# Shaping a minibinder against a DUF7661 protein

The starting design, an 83-residue minibinder, sat against the strands of its target, a DUF7661 domain-containing protein from Gammaproteobacteria. All structures and binding outcomes here were computed, not measured.

Target sequence: MKFDIYGRKILEVVRSNGEWLALYPGSGGTKRKAEDIVIPEHLSEDELEEYIADVFHEWATPERSEVRRV

Starting binder: DKKFERMFKVLVEVYGGDVNAAKEVLRAAVFSDDDEVFAVYDDKLMTFKKDGDNLNLEITDTKTGTVLKFINVSIAAILKELQ

Structure prediction before any mutation:
Amino acid sequence: MKFDIYGRKILEVVRSNGEWLALYPGSGGTKRKAEDIVIPEHLSEDELEEYIADVFHEWATPERSEVRRV
Amino acid sequence: DKKFERMFKVLVEVYGGDVNAAKEVLRAAVFSDDDEVFAVYDDKLMTFKKDGDNLNLEITDTKTGTVLKFINVSIAAILKELQ
């Protein structure tokens, strides 16, 4: 699953080992762990978009006001 | 090197037979400044962990939770084969 966070970054979220792993793009097709968010393991897939929007709410602008699944 | 060959064969299969894609991700993992990096292709999560002279790779099927592990693959062997 990928989320466009207010047009600023793309966050990829993967379910692994009973947890949510959040990743940013790296180099050479690799990805690095996002260190600016921790996603509670109990959240369902349907709850991710709203949670991500809350964590990064200060990135919102009038022109870029949404977190979208892409 | 039998460990490398087994790991690389499966990694190529993850990328649908794209040998160059498998080589590129493996090179990026080895040369990364980080000891732990990830790759995602289709429903597979690849977790690369460097440990001294060795690389560990876990391939997780994100739909089933099944994990394949390749432990203590020599980085020197990887570099020779990626030359």

The binder's first strand carried much of the interface. Its Phe38 lay against target Leu21, Leu23, Lys31 and Lys33 and made a backbone-to-backbone hydrogen bond with Lys31. Nearby, binder Val37 met target Thr30, and Val40 met target Glu12 and Lys31. Binder Leu45 covered target Val14 and Leu21, while Thr62 also reached Val14. From the binder's second helix, Ala28 rested on the target's Gly28 loop.

Every swap below was in the binder, and each candidate was built from the running best and compared with it.

## Candidate 1

Valine went in place of Ala28, leucine of Ala29, tyrosine of Val37 and alanine of Val40. The first three had bordered target Gly28 or Thr30, and Val40 had met target Glu12 and Lys31. The candidate ranked far worse, with no reliable pose. Three larger side chains may have crowded the target loop while alanine left a gap.

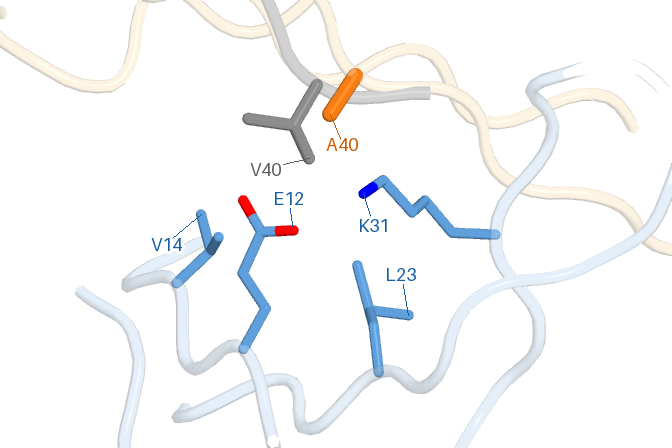
Alanine in place of Val40 near target Glu12, Val14 and Lys31, with the old side chain gray, the new one orange and target residues blue. Here and below, any dashes link polar atoms that lie close in one sampled model; the text counts only contacts that most of the models share.

## Candidate 2

This one had serine in place of Glu24, which grazed target Gly28, and leucine in place of loop residue Thr62, which touched target Val14. The ranking was essentially unchanged, and neither swap was kept. Both residues retained their partners, but binder Leu45 lost Val14, perhaps offsetting any benefit from leucine.

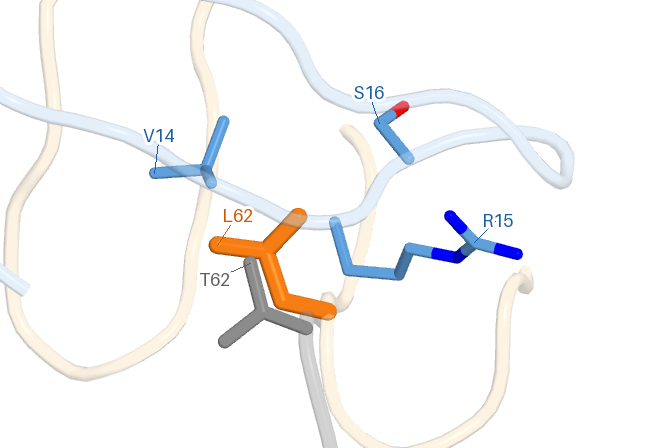
Leucine in place of Thr62, beside target Val14, Arg15 and Ser16.

## Candidate 3

Lysine stood in place of Glu24, glutamine of Ala28 and glutamate of Ala29, all near target Gly28 or Thr30. Tyrosine also replaced Phe38 over target Leu21 and Leu23. The combination was computed to be unfavorable, and its placement was uncertain. Long polar side chains may have fitted poorly against the target loop, though no swap was isolated.

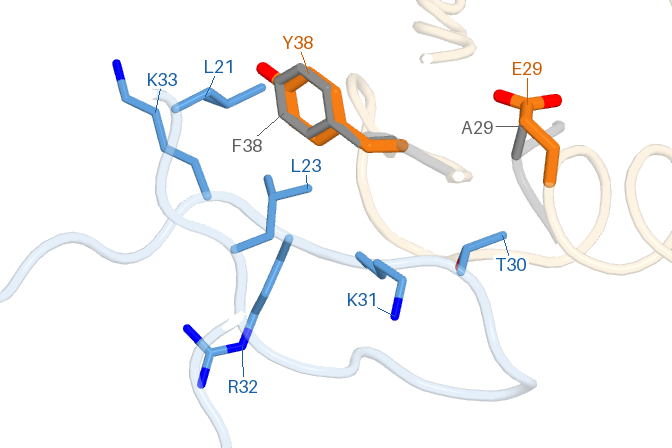
Tyrosine in place of Phe38 and glutamate in place of Ala29, with target Leu21, Leu23 and Thr30 through Lys33.

## Candidate 4

Phenylalanine in place of Glu24, at the edge of target Gly28, accompanied aspartate in place of Phe38, on the target's two leucines. This ranked much worse and gave no dependable pose. Despite the neighboring target lysines, a short, charged side chain probably made a poor cover for leucines.

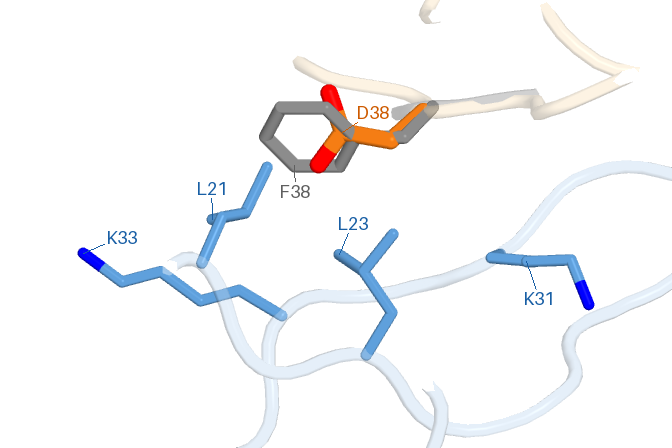
Aspartate in place of Phe38, overlaid on the earlier pose with target Leu21, Leu23, Lys31 and Lys33.

## Candidate 5

The swaps were isoleucine in place of Glu24, aspartate of Val37, asparagine of Ala39 and alanine of Leu45. Glu24 and Ala39 had skimmed the target's glycine loop, Val37 had met target Thr30, and Leu45 had covered target Val14 and Leu21. The result was computed to be strongly unfavorable, with no clear docking. Lost hydrophobic contact at 37 and 45 was a plausible cause.

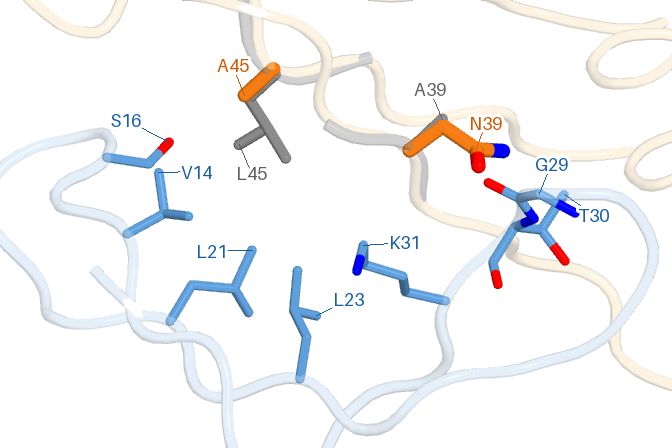
Alanine in place of Leu45 and asparagine in place of Ala39, overlaid on the earlier pose near target Val14, Leu21 and Gly29.

## Candidate 6

Serine came in place of Val25, which lightly touched target Gly28 and Thr30, and leucine in place of Phe38, between the target's leucines and lysines. The pair ranked far worse, and no convincing complex emerged. Leucine is hydrophobic but may have lacked the ring's breadth, and serine also removed nonpolar surface.

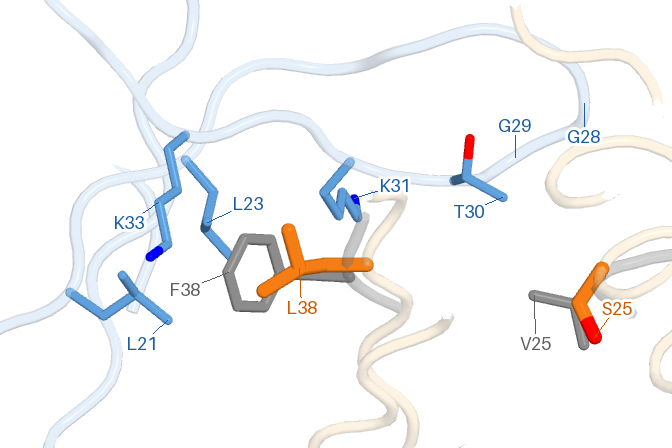
Leucine in place of Phe38 and serine in place of Val25, near target Leu21, Leu23 and Gly28 through Lys31.

## Candidate 7

Both binder residues touching target Leu21 changed, with methionine in place of Phe38 and glutamine in place of Leu45. These swaps were computed to be very unfavorable, leaving the pose unresolved. A flexible chain and a polar amide presumably shielded that patch less well.

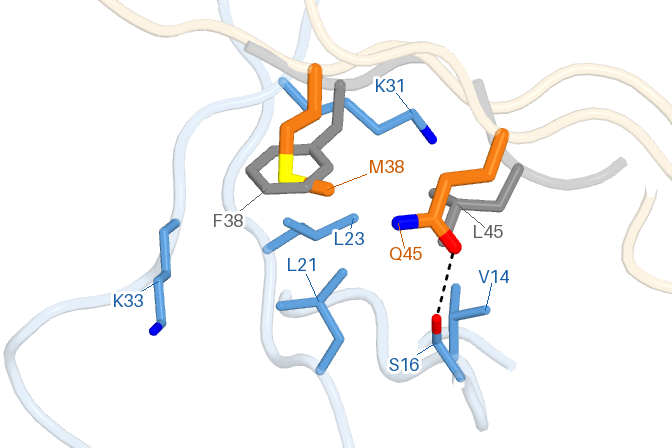
Methionine in place of Phe38 and glutamine in place of Leu45, with target Val14, Leu21 and Leu23.

## Candidate 8

Serine returned in place of Glu24, beside target Gly28, now with aspartate in place of Gly65, a fourth-strand residue without steady target contact. The candidate ranked better and became the running best. Asp65 hydrogen-bonded to the backbone of target Asn17, while Ser24 still only grazed Gly28 and binder Leu45 lost target Val14. Carboxylates are good partners for exposed backbone NH groups, so the new bond was the likelier explanation, though aspartate was not tested alone.

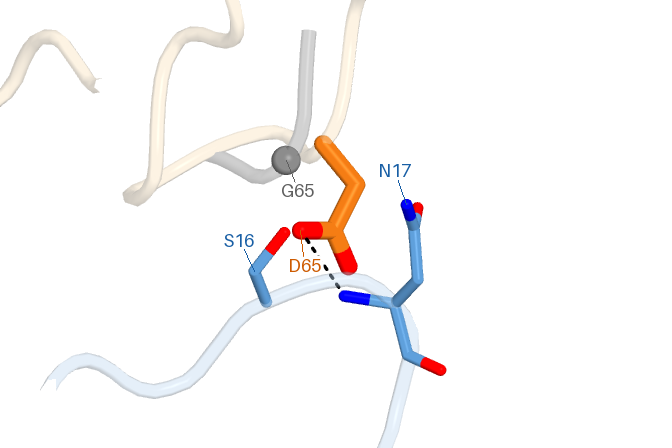
Aspartate in place of Gly65, beside target Ser16 and Asn17.

## Candidate 9

Methionine in place of Phe38, on the target's leucines, was paired with proline in place of Val40, which now touched target Glu12, Val14 and Lys31. The ranking was far worse, with no trustworthy pose. Besides the loss of the ring, proline lacks a backbone NH and may have distorted the binder's first strand.

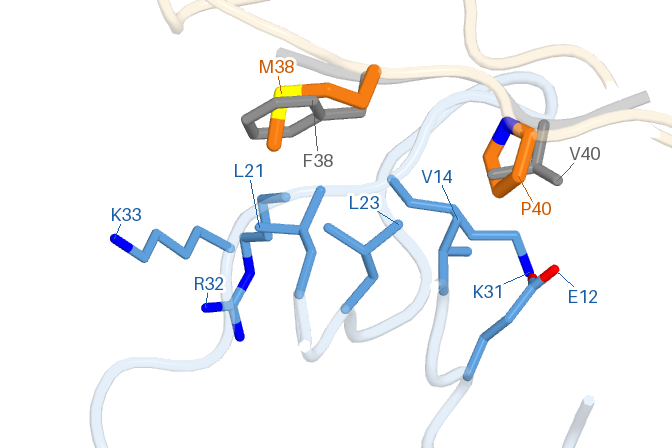
Methionine in place of Phe38 and proline in place of Val40, with target Glu12, Val14, Leu21, Leu23 and Lys31.

## Candidate 10

This candidate carried tyrosine in place of Val25, aspartate of Phe38, leucine of Val40 and aspartate of Thr62. Val25 had skimmed the target's glycine loop, Phe38 had covered its leucines, and the other two had bordered target Val14. The set was computed to be strongly unfavorable and found no definite placement. Charge against the leucines was again a suspect.

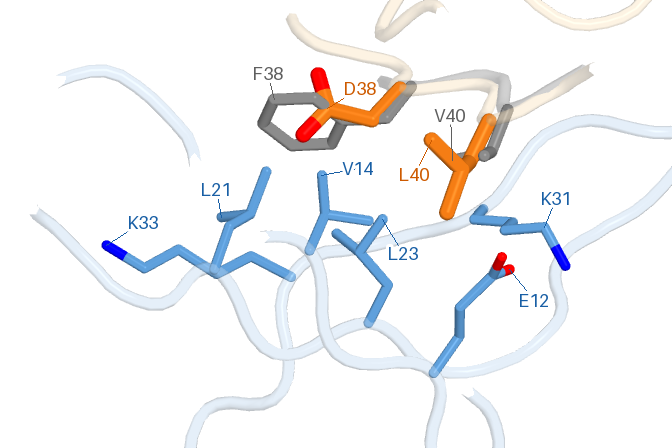
Aspartate in place of Phe38 and leucine in place of Val40, overlaid on the earlier pose with target Val14, Leu21, Leu23 and Lys31.

## Candidate 11

Glutamate went in place of Ala28, against target Gly28. Over the target's Val14, Leu21 and Leu23 patch, methionine replaced Phe38, tyrosine Val40 and arginine Leu45. It ranked much worse, without a credible pose. Reshaping three central contacts, one with a charge, probably spoiled the fit.

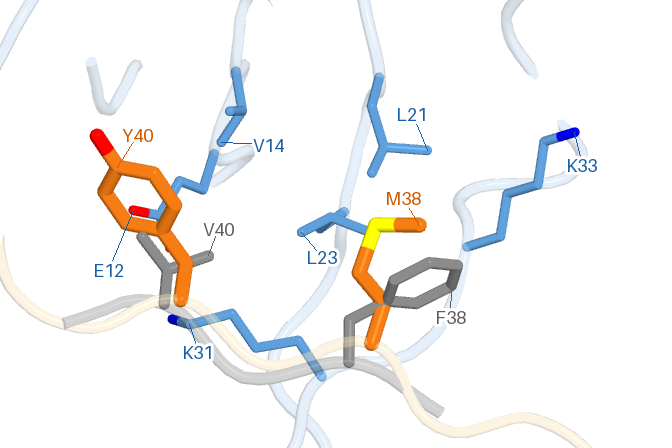
Methionine in place of Phe38 and tyrosine in place of Val40, overlaid on the earlier pose with target Glu12, Val14, Leu21 and Leu23.

## Candidate 12

Arginine appeared in place of both Phe38, flanked by target Lys31 and Lys33, and Asp42, a loop residue with no lasting target contact. The pair was computed to be highly unfavorable, and docking was uncertain. Positive charge at 38 would be expected to suit neither the lysines nor the adjacent leucines.

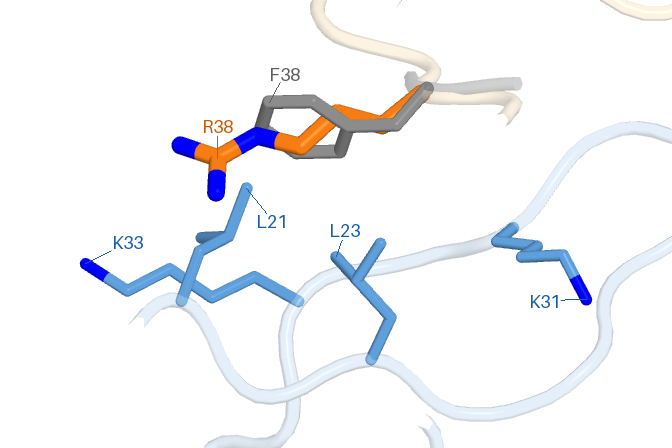
Arginine in place of Phe38, overlaid on the earlier pose with target Leu21, Leu23, Lys31 and Lys33.

## Candidate 13

Here glutamate stood in place of Ala28, methionine of Phe38, lysine of Thr60 and glutamate of Asp65. The first two had met target Gly28 and the leucine patch, Thr60 had brushed target Ser16, and Asp65 had bonded to target Asn17. The candidate ranked worse.

Binder Glu28 reached target Ser27 and Thr30, and Lys60 hydrogen-bonded to target Ser16 and Asn17. Met38 kept its backbone bond but lost packing against target Leu23 and Lys31, and the longer Glu65 lost the bond to Asn17. Those losses apparently outweighed the gains.

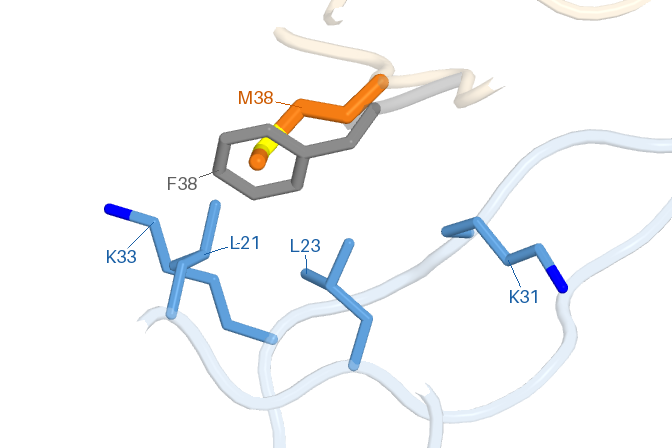
Methionine in place of Phe38, with target Leu21, Leu23, Lys31 and Lys33.

## Candidate 14

Tyrosine in place of Phe38, on the target's leucines and lysines, came with three swaps at positions lacking steady target contact: alanine in place of Val30, isoleucine of Asp51 and lysine of Glu58. The set was computed to be favorable, and all four entered the running best.

Tyr38 preserved the phenylalanine's contacts and added target Arg32. Elsewhere, binder Val25 gained target Gly29, Leu45 regained Val14 and Asp65 reached Arg15. A ring with a polar tip plausibly suited this hydrophobic patch with its charged rim. Tyrosine was also in candidate 3, however, so the accompanying swaps evidently mattered.

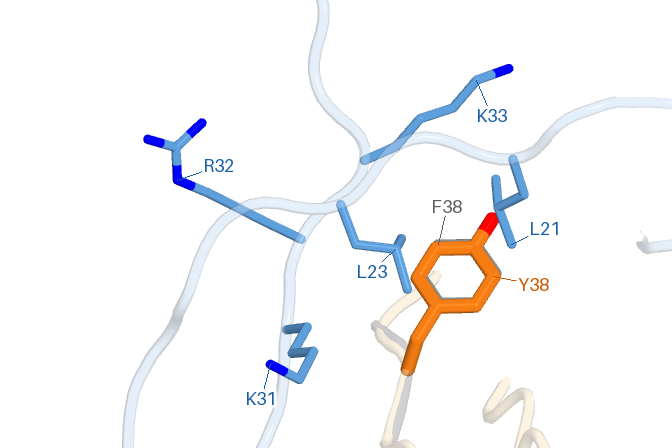
Tyrosine in place of Phe38, with target Leu21, Leu23, Lys31, Arg32 and Lys33.

## Candidate 15

Serine went in place of Asp1, which had no steady target partner, and threonine in place of Ala28, which rested on target Gly28. This ranked better, and both were carried forward. Thr28 lay against target Thr30 instead, as did binder Val25. A modestly larger side chain may have seated the helix more snugly, although a contribution from Ser1 could not be excluded.

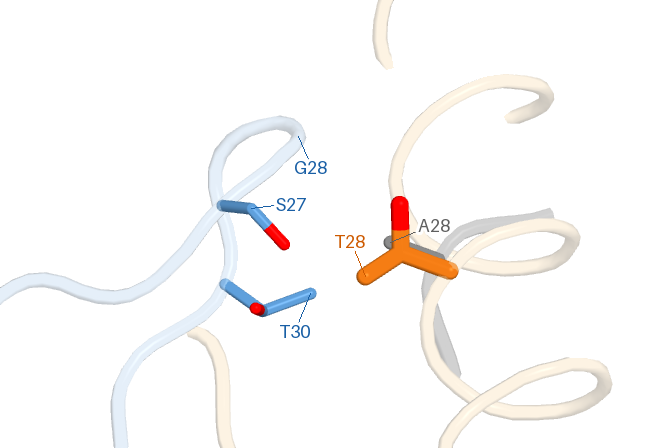
Threonine in place of Ala28, beside target Ser27, Gly28 and Thr30.

## Candidate 16

The swaps were threonine in place of Ser24, tryptophan of Tyr38, methionine of Ala39 and valine of Asp65. By now Ser24 hydrogen-bonded to the backbone of target Gly28, and Asp65 to that of target Asn17 and Gly18. Tyr38 covered the leucines and Ala39 grazed target Gly29. The outcome was computed to be very unfavorable, with no secure pose. Valine could not reproduce aspartate's side-chain bonds, and tryptophan may have been too bulky.

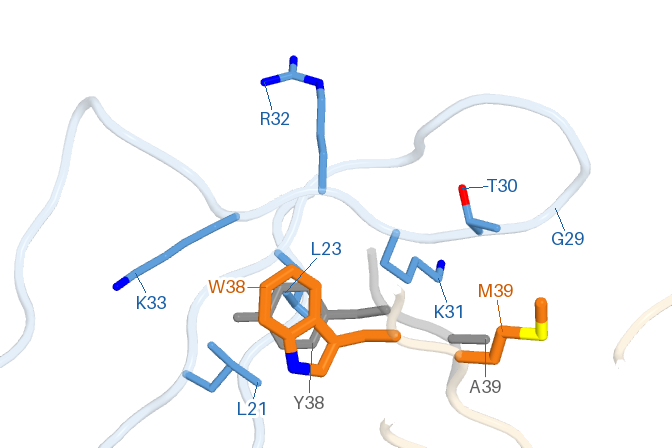
Tryptophan in place of Tyr38 and methionine in place of Ala39, with target Leu21, Leu23 and Gly29 through Lys33.

## Candidate 17

Threonine in place of Val25 and asparagine in place of Thr28 altered two contacts with target Thr30. Tryptophan also replaced Tyr38 on the leucine patch, and asparagine replaced Asp65 at the target's Asn17 loop. The candidate ranked far worse and could not be placed reliably. Tryptophan again coincided with losing the carboxylate, so their effects could not be separated.

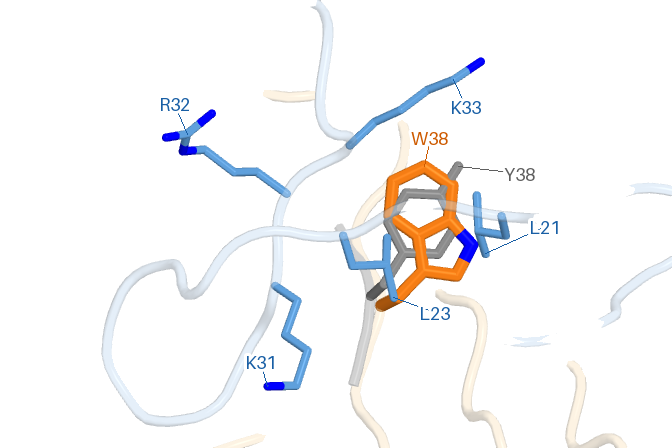
Tryptophan in place of Tyr38, with target Leu21, Leu23, Lys31, Arg32 and Lys33.

## Candidate 18

Aspartate stood in place of Asn54 and valine in place of Ile71, two strand positions without steady target contact. The computed effect was neutral, and the running best stayed. Neither new residue engaged the target, as might be expected of conservative swaps outside the interface.

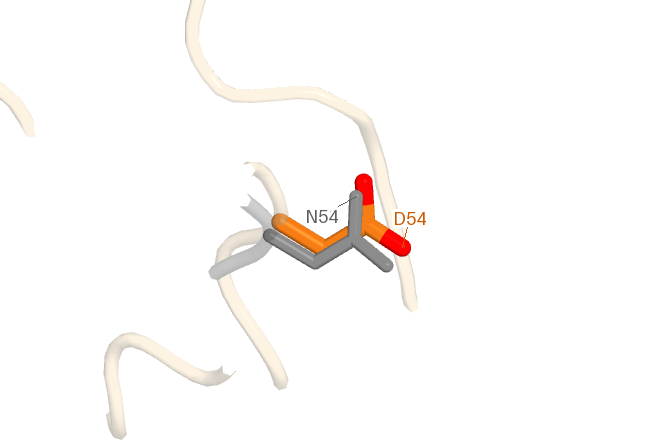
Aspartate in place of Asn54, with no target residue close enough to draw.

## Candidate 19

Glutamate came in place of Thr28, arginine of Tyr38, methionine of Leu45 and serine of Asp65. The old residues had engaged, respectively, target Thr30, the leucines and lysines, Val14 and Leu21, and the Asn17 loop. This ranked much worse, with no well-defined complex. Arginine beside the target lysines and the missing carboxylate were both plausible liabilities.

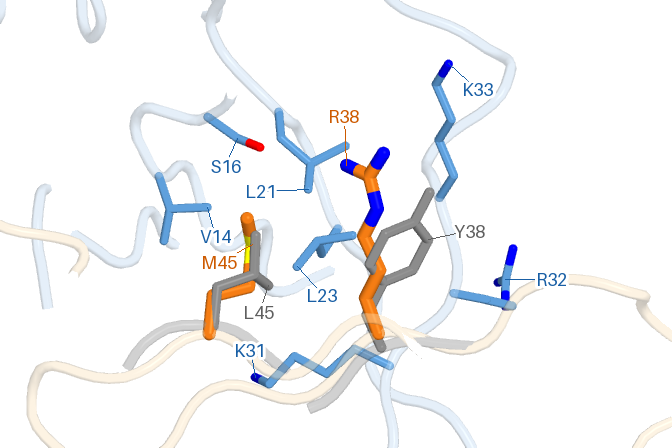
Arginine in place of Tyr38 and methionine in place of Leu45, overlaid on the earlier pose with target Val14, Leu21, Leu23, Lys31 and Lys33.

## The final design

Candidate 15 was the overall best, ranking far better than the start with a confidently predicted interface. It carried Ser1, Ser24, Thr28, Ala30, Tyr38, Ile51, Lys58 and Asp65.

Final binder: SKKFERMFKVLVEVYGGDVNAAKSVLRTAAFSDDDEVYAVYDDKLMTFKKIGDNLNLKITDTKTDTVLKFINVSIAAILKELQ

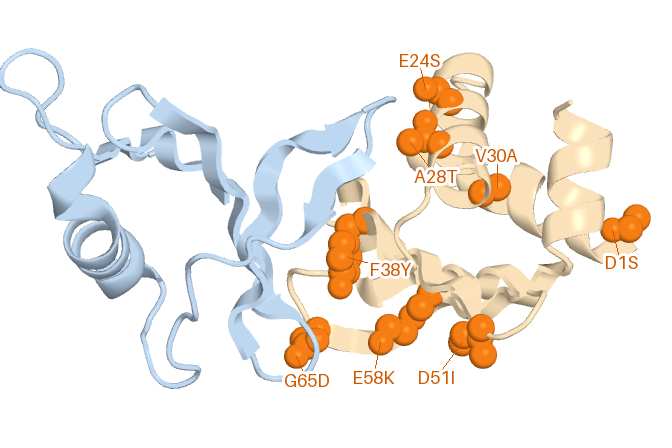
The final complex, with the target pale blue, the binder pale orange and side chains that differ from the start as orange spheres.

## What the target wants

The predictions favored phenylalanine or tyrosine at binder position 38, covering target Leu21, Leu23, Lys31 and Lys33, with a backbone bond to Lys31. Around it they favored compact hydrophobic residues: binder Val37 on target Thr30, Val40 on Glu12 and Val14, and Leu45 on Val14 and Leu21. Position 62 appeared to accept threonine or leucine.

At the edges, they favored short side chains. Binder Asp65 bonded to the backbone of target Asn17 and Gly18, while binder Ser24, Val25 and Thr28 fitted against target Gly28 through Thr30.

Because swaps always came in groups, the warnings are inferences. The predictions argued against charged, aliphatic or oversized residues at 38, long side chains at 28, disturbing the hydrophobic contacts at 37, 40 and 45, and giving up aspartate at 65.